Substitutions in a nanobody against a DUF4258 domain-containing protein

The target is a DUF4258 domain-containing protein from Actinomycetota.

Target sequence: MVLTDHVFDKVRSIDMTLAEFEELLGGGAVIEEAAVDDGVKELVLIIEWTRPLHVVVVVDDIREEERIVTVYEPDKERWSADYKVRKP

Starting nanobody, numbered sequentially along the chain: QVQLQESGGGLVQPGGSLRLSCAASGTIISLTIMGWYRQAPGKERELVASISPLDNTKYAESVEGRFTISRDNVKNTLYLQMNSLKPEDTAMYYCRDERRGSWGQGTQVTVSS

The two are predicted to dock like this:
């Protein structure tokens, strides 16, 4: 798992340890995916934290690594009640 | 695309042992919760064992102490070591990538005298 300093600080700001983040991400649900130059970009929903989270990751099978692009709380005005589907 | 391929099933006498394997591609199993499930004829598919990125394991009560889930991160392969097998362990066994909801095709385990 590869993190920037910005993403690391974001995880800490929501009172989450890196171990908790890794565990929750590993059990999250992929709700969107797209091919990109260096792998597959996935949007992962974590529901088992105090608030729902979306995590954008790039999975690189060849290098066997996962890069965390961003972490944010999904806006319920833009997402369905279960946070899995974008509203029109 | 996630692809999961189970192997290692077979026919074995009660008290015997088998080791199941699940070769994975399109996913990094060390970063994902991986699970073994089983389904006997006419029954619902049930969780047998799971392992997390931090090596936290869970087992169904019926198999705890007899089965061990593990993985080889270099080979990207999930394992289930099954010891002290009983006739009630007879089922089709599946591995699952929990984050993506992907299933393998299954491998049959049959325990009979």
């Amino acid at each position: 798992m590869v993190l920037t300093d910005h993403v690391f600080d974001k995880v800490r700001s929501i009172d989450m340890t890196l171990a908790e983040f890794e565990e929750l991400l590993g059990g999250g649900a992929v709700i969107e995916e797209a091919a990109v130059d260096d792998g597959v970009k996935e949007l992962v929903l974590i529901i088992e934290w105090t608030r729902p989270l979306h995590v954008v990751v790039v999975v690189d099978d060849i290098r066997e690594e996962e890069r965390i692009v961003t972490v944010y709380e999904p806006d319920k005005e833009r997402w369905s009640a279960d946070y899995k589907v974008r509203k029109p | 695309q996630v692809q999961l391929q189970e192997s290692g099933g077979g026919l074995v006498q009660p008290g015997g042992s088998l080791r199941l394997s699940c070769a994975a591609s399109g996913t990094i199993i060390s970063l994902t919760i991986m699970g073994w499930y089983r389904q006997a004829p006419g029954k619902e598919r049930e969780l047998v064992a799971s392992i997390s990125p931090l090596d936290n394991t869970k087992y169904a009560e019926s198999v705890e102490g007899r089965f061990t889930i593990s993985r080889d991160n270099v080979k990207n392969t999930l394992y289930l070591q099954m010891n002290s097998l009983k006739p009630e362990d007879t089922a089709m066994y599946y591995c699952r990538d929990e984050r993506r909801g992907s299933w393998g095709q299954g491998t049959q385990v049959t325990v009979s005298s």

Every structure and binding effect described here is predicted by computation, not measured.

The first variant changes threonine 32 to serine and isoleucine 33 to phenylalanine, both in CDR1, and ranks lower than the starting design. Ser32 only grazes target Gly26, as threonine does. Phe33 keeps the backbone hydrogen bond to that glycine and adds packing against target Glu23. These contacts do not explain the decline, and neither substitution can be blamed alone. The starting design remains the baseline.

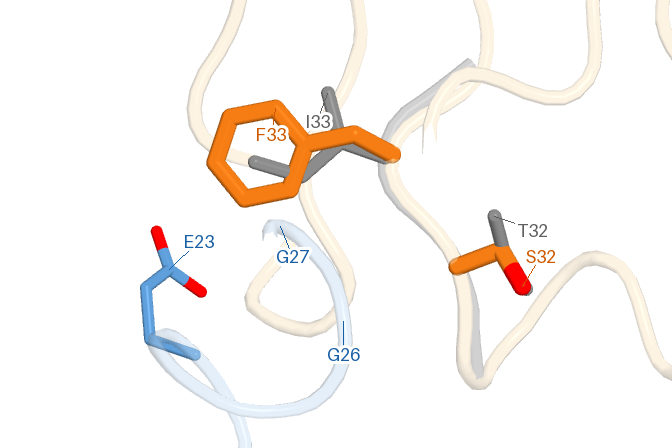
Threonine 32 to serine and isoleucine 33 to phenylalanine beside target Glu23, Gly26 and Gly27, with old side chains gray, new ones orange and target residues blue. These views use one predicted model apiece and draw its polar contacts as dashes; the text follows the consensus of the predictions, so the two can differ.

Changing proline 53 to arginine in CDR2 is predicted to weaken binding greatly. Arginine retains proline's packing on target Glu22 and Gly26 and forms salt bridges with Glu22 and Glu66. However, CDR1 loses contacts with target Asp61, Glu65 and Glu66. The charge suits this acidic surface, but the longer, more flexible residue may shift the way the loops sit.

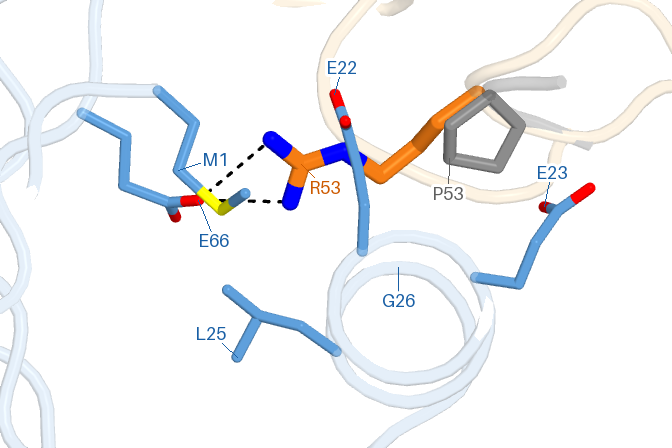
Proline 53 to arginine, with target Glu22, Gly26 and Glu66.

Arginine 100 to tryptophan, in CDR3, is predicted to be tolerated, ranking about level with the baseline. The arginine lies against target Val30 and pairs with Glu42. With tryptophan the nanobody takes a different pose, in which the ring rests on target Val59, Glu64, Glu65 and Glu66 and hydrogen-bonds to the Asp60 backbone. This says little about tryptophan's fit in the original site, and the substitution is not kept.

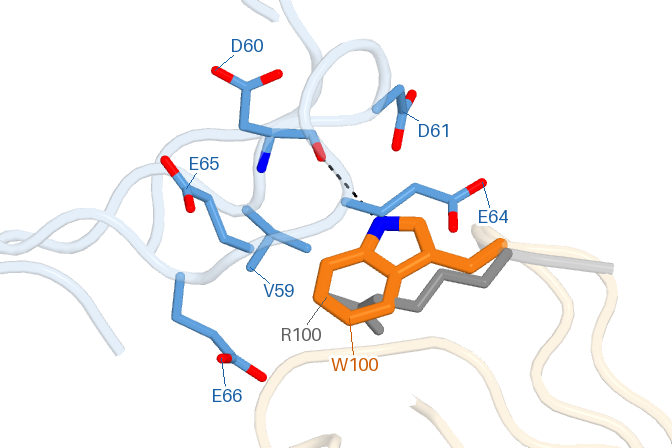
Arginine 100 to tryptophan near target Val59, Asp60 and Glu64 to Glu66, with the old binder laid onto the new pose.

Replacing arginine 99 with isoleucine, also in CDR3, gives a far poorer predicted binder that cannot be placed reliably on the target. In the baseline, Arg99 forms salt bridges with target Glu42 and Glu66, hydrogen-bonds to the backbones of Leu25 and Val30, and packs against Gly26, Gly28, Val30 and Val44. Isoleucine has neither the reach nor the charge for this network.

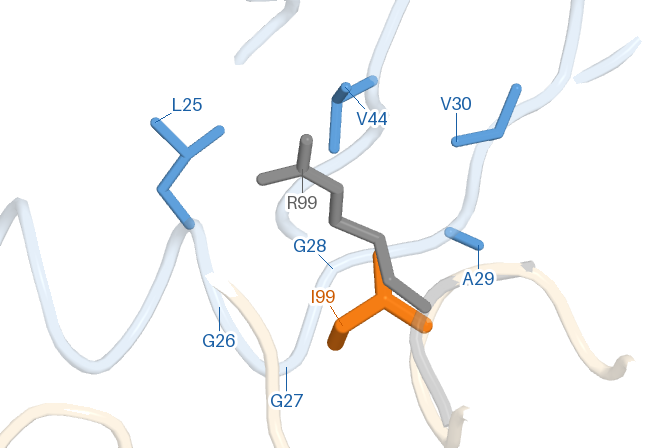
Arginine 99 to isoleucine, laid onto the earlier pose, with target Leu25, Val30 and Val44.

Serine 52 to tyrosine, in CDR2, ranks much lower. Serine's small hydroxyl group hydrogen-bonds to target Glu23, whereas tyrosine merely brushes that residue. The backbone of binder Leu54 also loses its bond to Glu23, suggesting that the ring is too large for the loop to close around the glutamate.

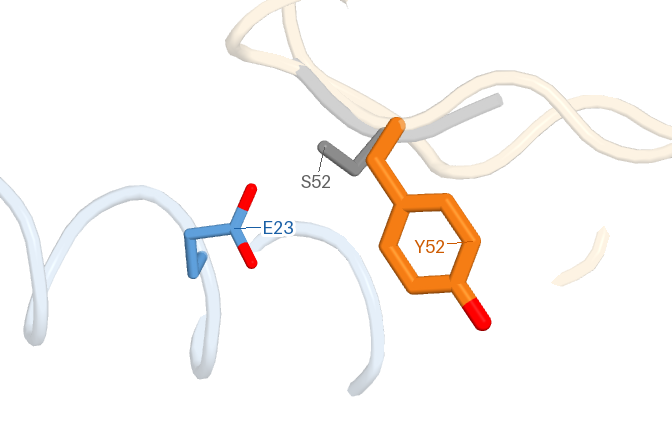
Serine 52 to tyrosine, with target Glu23.

Arginine 99 to glycine is predicted to be severely damaging, and no dependable pose emerges. Glycine could in principle keep the backbone bond to target Val30, but it has no side chain to reach Glu42 and Glu66. Since removing the side chain fails as isoleucine does, the likely problem is the loss of arginine's interactions more than any clash.

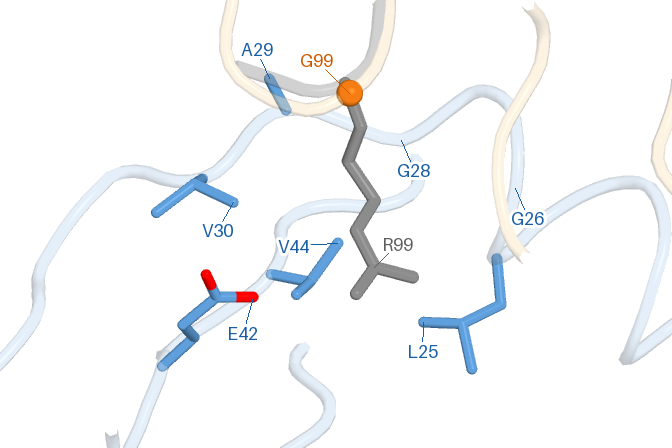
Arginine 99 to glycine, laid onto the earlier pose, with target Leu25, Val30 and Glu42.

The variant with threonine 32 changed to tyrosine ranks far worse. Threonine has only a glancing contact with target Gly26, and tyrosine adds an equally faint one with Val59. Meanwhile binder Gly26 loses its hydrogen bond to target Asp61, and binder Ile28 leaves target Glu65. The added bulk probably displaces CDR1 while offering little in return.

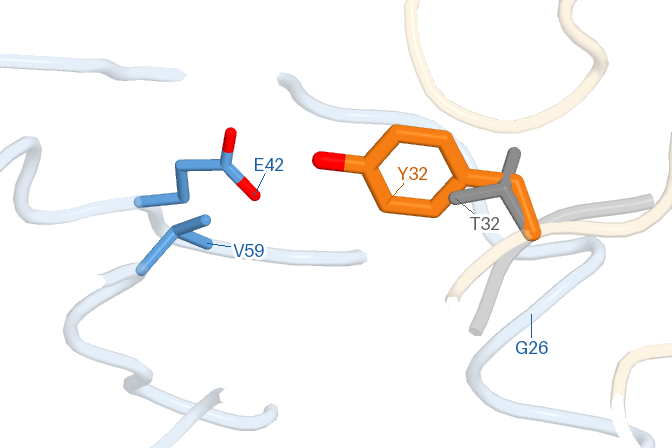
Threonine 32 to tyrosine, with target Gly26, Glu42 and Val59.

Substituting isoleucine 33 with proline is predicted to weaken binding sharply, leaving the nanobody's placement uncertain. Ile33 covers target Gly26 and Gly27 and makes a backbone-to-backbone hydrogen bond with Gly26. Proline lacks an amide hydrogen and restricts the main chain, either of which could disrupt that pairing.

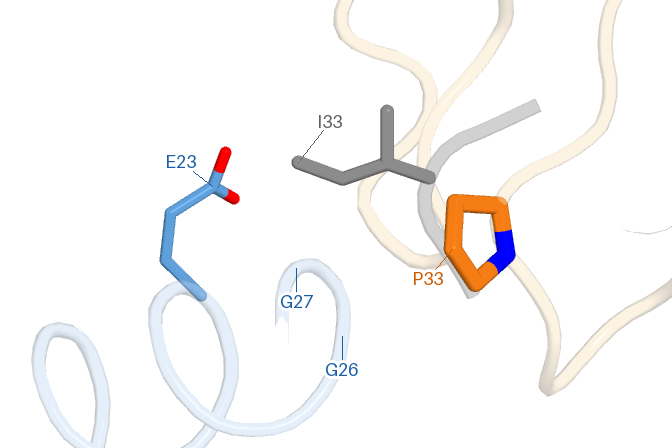
Isoleucine 33 to proline, with target Glu23, Gly26 and Gly27.

Leucine 31 to tyrosine, in CDR1, is predicted to strengthen binding. Leucine packs only against target Glu66. Tyrosine extends that packing to Met1 and Glu65 and hydrogen-bonds to Glu65 and the Met1 backbone, while binder Thr32 gains a bond to the backbone of target Gly26. A ring with a polar tip appears to suit this site, despite small packing losses at binder Pro53 and Arg99. This variant becomes the baseline.

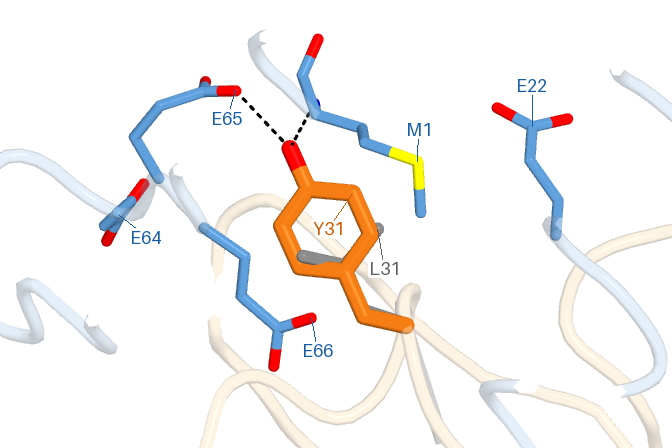
Leucine 31 to tyrosine, with target Met1, Glu65 and Glu66.

With isoleucine 28 changed to asparagine in CDR1, the design ranks lower. Isoleucine lies against target Glu64 and Glu65. Asparagine trades that packing for a hydrogen bond to the Glu64 backbone, and binder Leu54 loses its bond to target Glu23. Nonpolar coverage seems more useful here than the new polar contact, even beside acidic residues.

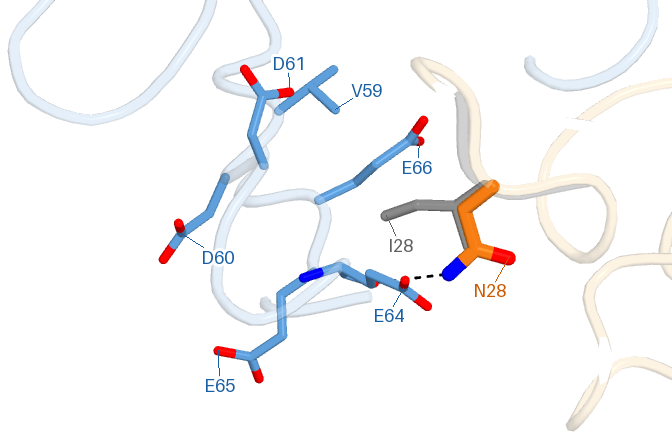
Isoleucine 28 to asparagine, with target Val59, Glu64 and Glu65.

Combining tyrosine 31 to tryptophan with leucine 54 to alanine, in CDR2, produces a much poorer predicted binder. Tryptophan packs against target Met1, Glu64, Glu65 and Glu66 but lacks tyrosine's hydrogen bonds. Alanine keeps the backbone bond to target Glu23 while giving up leucine's packing on Ala19 and Glu23. Either loss could matter, and this variant cannot separate them.

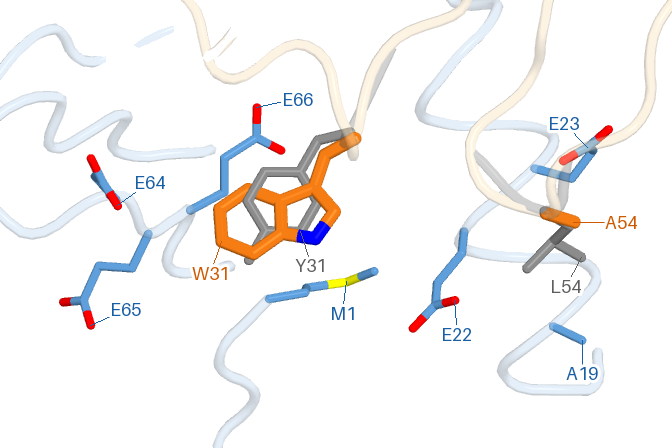
Tyrosine 31 to tryptophan and leucine 54 to alanine, with target Met1, Ala19, Glu23 and Glu65.

Proline 53 to histidine ranks far below the baseline. Histidine keeps proline's contact with target Gly26, packs on Glu22 and Glu23, and hydrogen-bonds to their backbones. Yet binder Ser52 loses its bond to target Glu23, and binder Thr32 and Ile33 lose contacts with target Gly26. As with arginine, local gains come with losses elsewhere, suggesting that compact, rigid proline helps seat the loops.

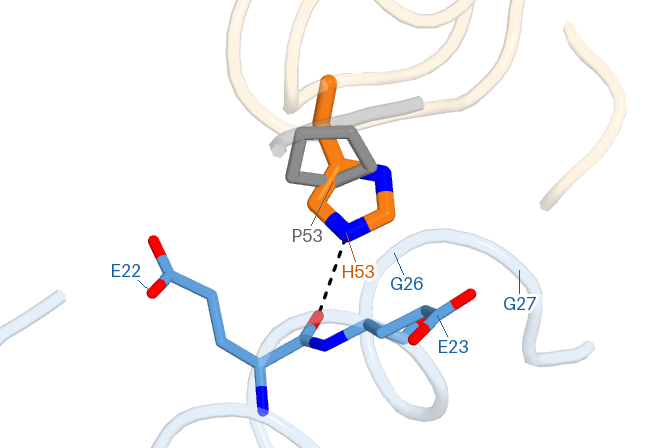
Proline 53 to histidine, with target Glu22, Glu23 and Gly26.

Arginine 99 to isoleucine, now in the Tyr31 baseline, is again predicted to be highly damaging and yields no reliable pose. The improved CDR1 apparently cannot compensate for losing the salt bridges to target Glu42 and Glu66.

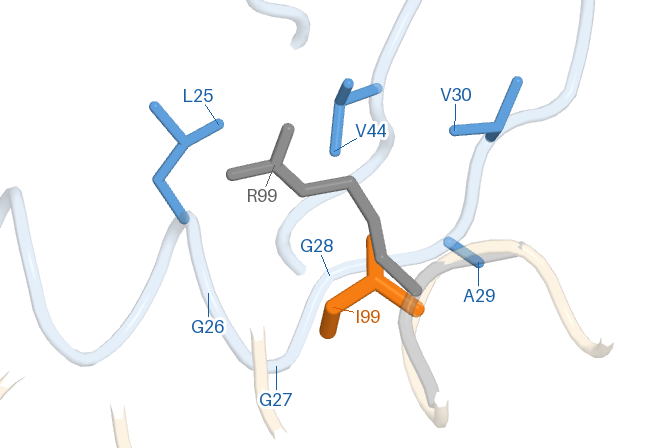
Arginine 99 to isoleucine in the Tyr31 design, laid onto the earlier pose, with target Leu25, Val30 and Val44.

Changing leucine 54 to arginine leaves predicted binding about the same. Arginine preserves the packing on target Ala19 and Glu23 and the backbone bond to Glu23, and adds a salt bridge with Glu22. The cost of stripping water from the charges may offset that gain. The baseline keeps leucine.

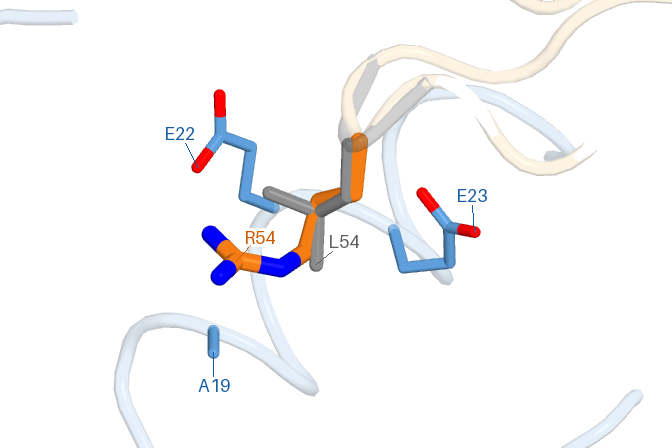
Leucine 54 to arginine, with target Ala19, Glu22 and Glu23.

Arginine 99 to phenylalanine ranks much worse, with no trustworthy placement on the target. The ring offers ample surface for target Leu25, Val30 and Val44, but cannot reproduce arginine's salt bridges or side-chain hydrogen bonding. Size alone seems insufficient at this position.

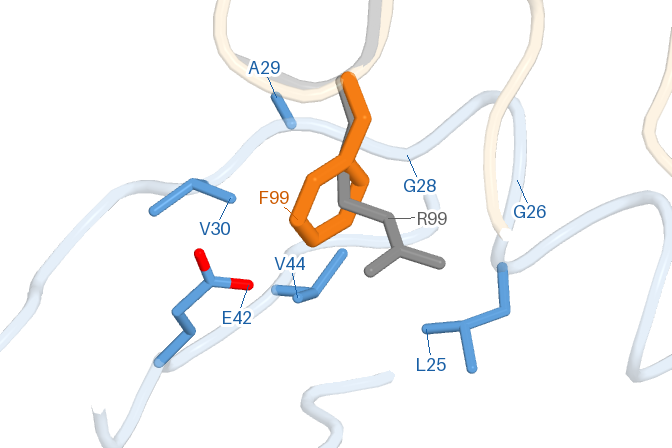
Arginine 99 to phenylalanine, laid onto the earlier pose, with target Leu25, Val30, Glu42 and Val44.

Serine 30 to lysine in CDR1, together with threonine 57 to isoleucine in CDR2, is predicted to be advantageous. Neither original residue touches the target consistently. Lys30 just reaches target Glu64 and Ile57 makes no lasting contact, though binder Ile28 and Pro53 regain packing on target Val59 and Glu22, respectively. Long-range charge attraction or altered loop shape could contribute, but the contacts do not settle which substitution helps. Both enter the baseline.

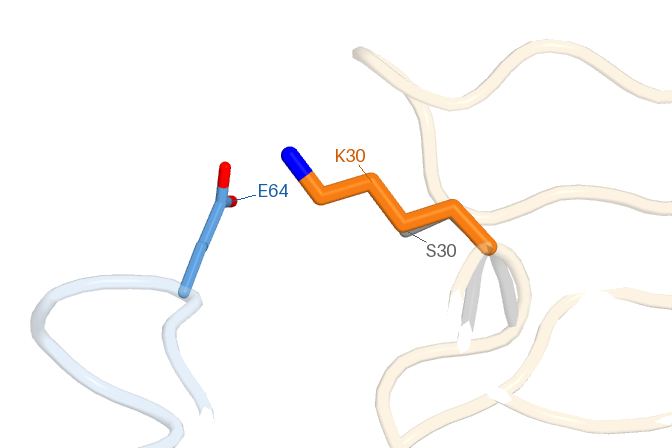
Serine 30 to lysine, with target Glu64.

Replacing arginine 100 with tyrosine is predicted to weaken binding substantially. Tyrosine still packs on target Val30, but the salt bridge to Glu42 becomes a hydrogen bond with packing. CDR1 also loses contacts with target Asp61 and Glu65. Positive charge seems valuable in this pose, which is consistent with tryptophan holding its rank only in a different one.

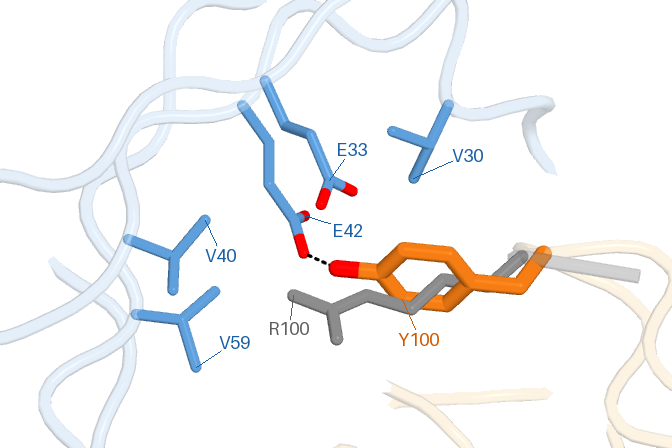
Arginine 100 to tyrosine, with target Val30 and Glu42.

Leucine 54 to lysine is predicted to be tolerated, with essentially no change in rank. Like arginine, lysine retains leucine's contacts with target Ala19 and Glu23 and pairs with Glu22, while binder Pro53 loses its packing on that glutamate. A long aliphatic stem appears to stand in for leucine, with no net benefit from the charge. Leucine stays.

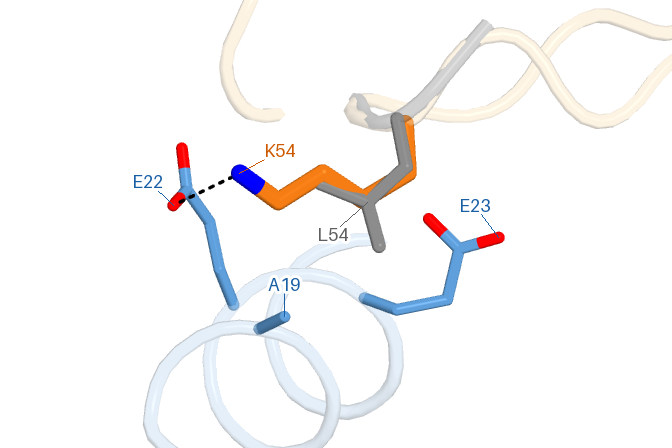
Leucine 54 to lysine, with target Ala19, Glu22 and Glu23.

Isoleucine 33 to leucine gives a better predicted binder. Leucine keeps the backbone bond to target Gly26 and the packing on Gly27, but no longer packs on Gly26, which binder Arg99 now contacts. Binder Tyr31 loses its hydrogen bond to target Glu65, and binder Pro53 and Arg99 shed some other packing. Moving the side-chain branch away from the backbone may ease the fit, though the contacts do not clearly explain the gain. Leu33 joins the baseline.

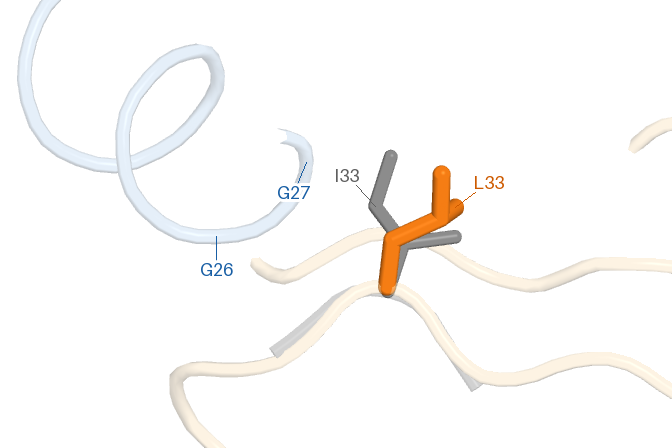
Isoleucine 33 to leucine, with target Gly26 and Gly27.

The best design overall therefore carries Lys30, Tyr31, Leu33 and Ile57. It ranks far higher than the starting nanobody, and its interface is predicted with confidence.

Final sequence: QVQLQESGGGLVQPGGSLRLSCAASGTIIKYTLMGWYRQAPGKERELVASISPLDNIKYAESVEGRFTISRDNVKNTLYLQMNSLKPEDTAMYYCRDERRGSWGQGTQVTVSS

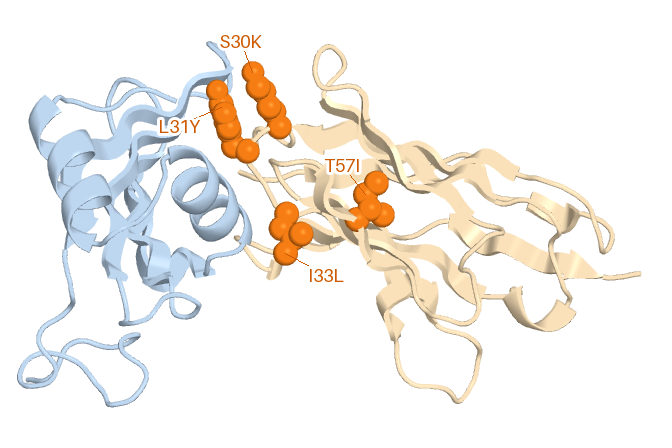
The final complex, with the target pale blue, the binder pale orange and side chains that differ from the start shown as orange spheres.

On this acidic target, the predictions favor positive charge at particular places. Binder Arg99 appears to be the anchor, pairing with target Glu42 and Glu66 while its backbone bonds to Val30, and Arg100 supports it at the same glutamates. In CDR1, they favor nonpolar isoleucine at 28 over target Val59, Glu64 and Glu65, tyrosine at 31 reaching the Met1 backbone, and leucine at 33 with its backbone bonded to target Gly26. Binder Gly26 adds a backbone bond to target Asp61. In CDR2, small polar Ser52 and Asn56 hold target Glu23, proline is preferred at 53, and position 54 accepts leucine, arginine or lysine against target Ala19 and Glu23. Lys30 and Ile57 are supported only as a pair.

The predictions argue against uncharged replacements at binder position 99, tyrosine at 100, asparagine at 28, proline at 33, and bulky side chains at 32, 52 or 53. They favor new salt bridges and hydrogen bonds only when the rest of the interface stays well seated.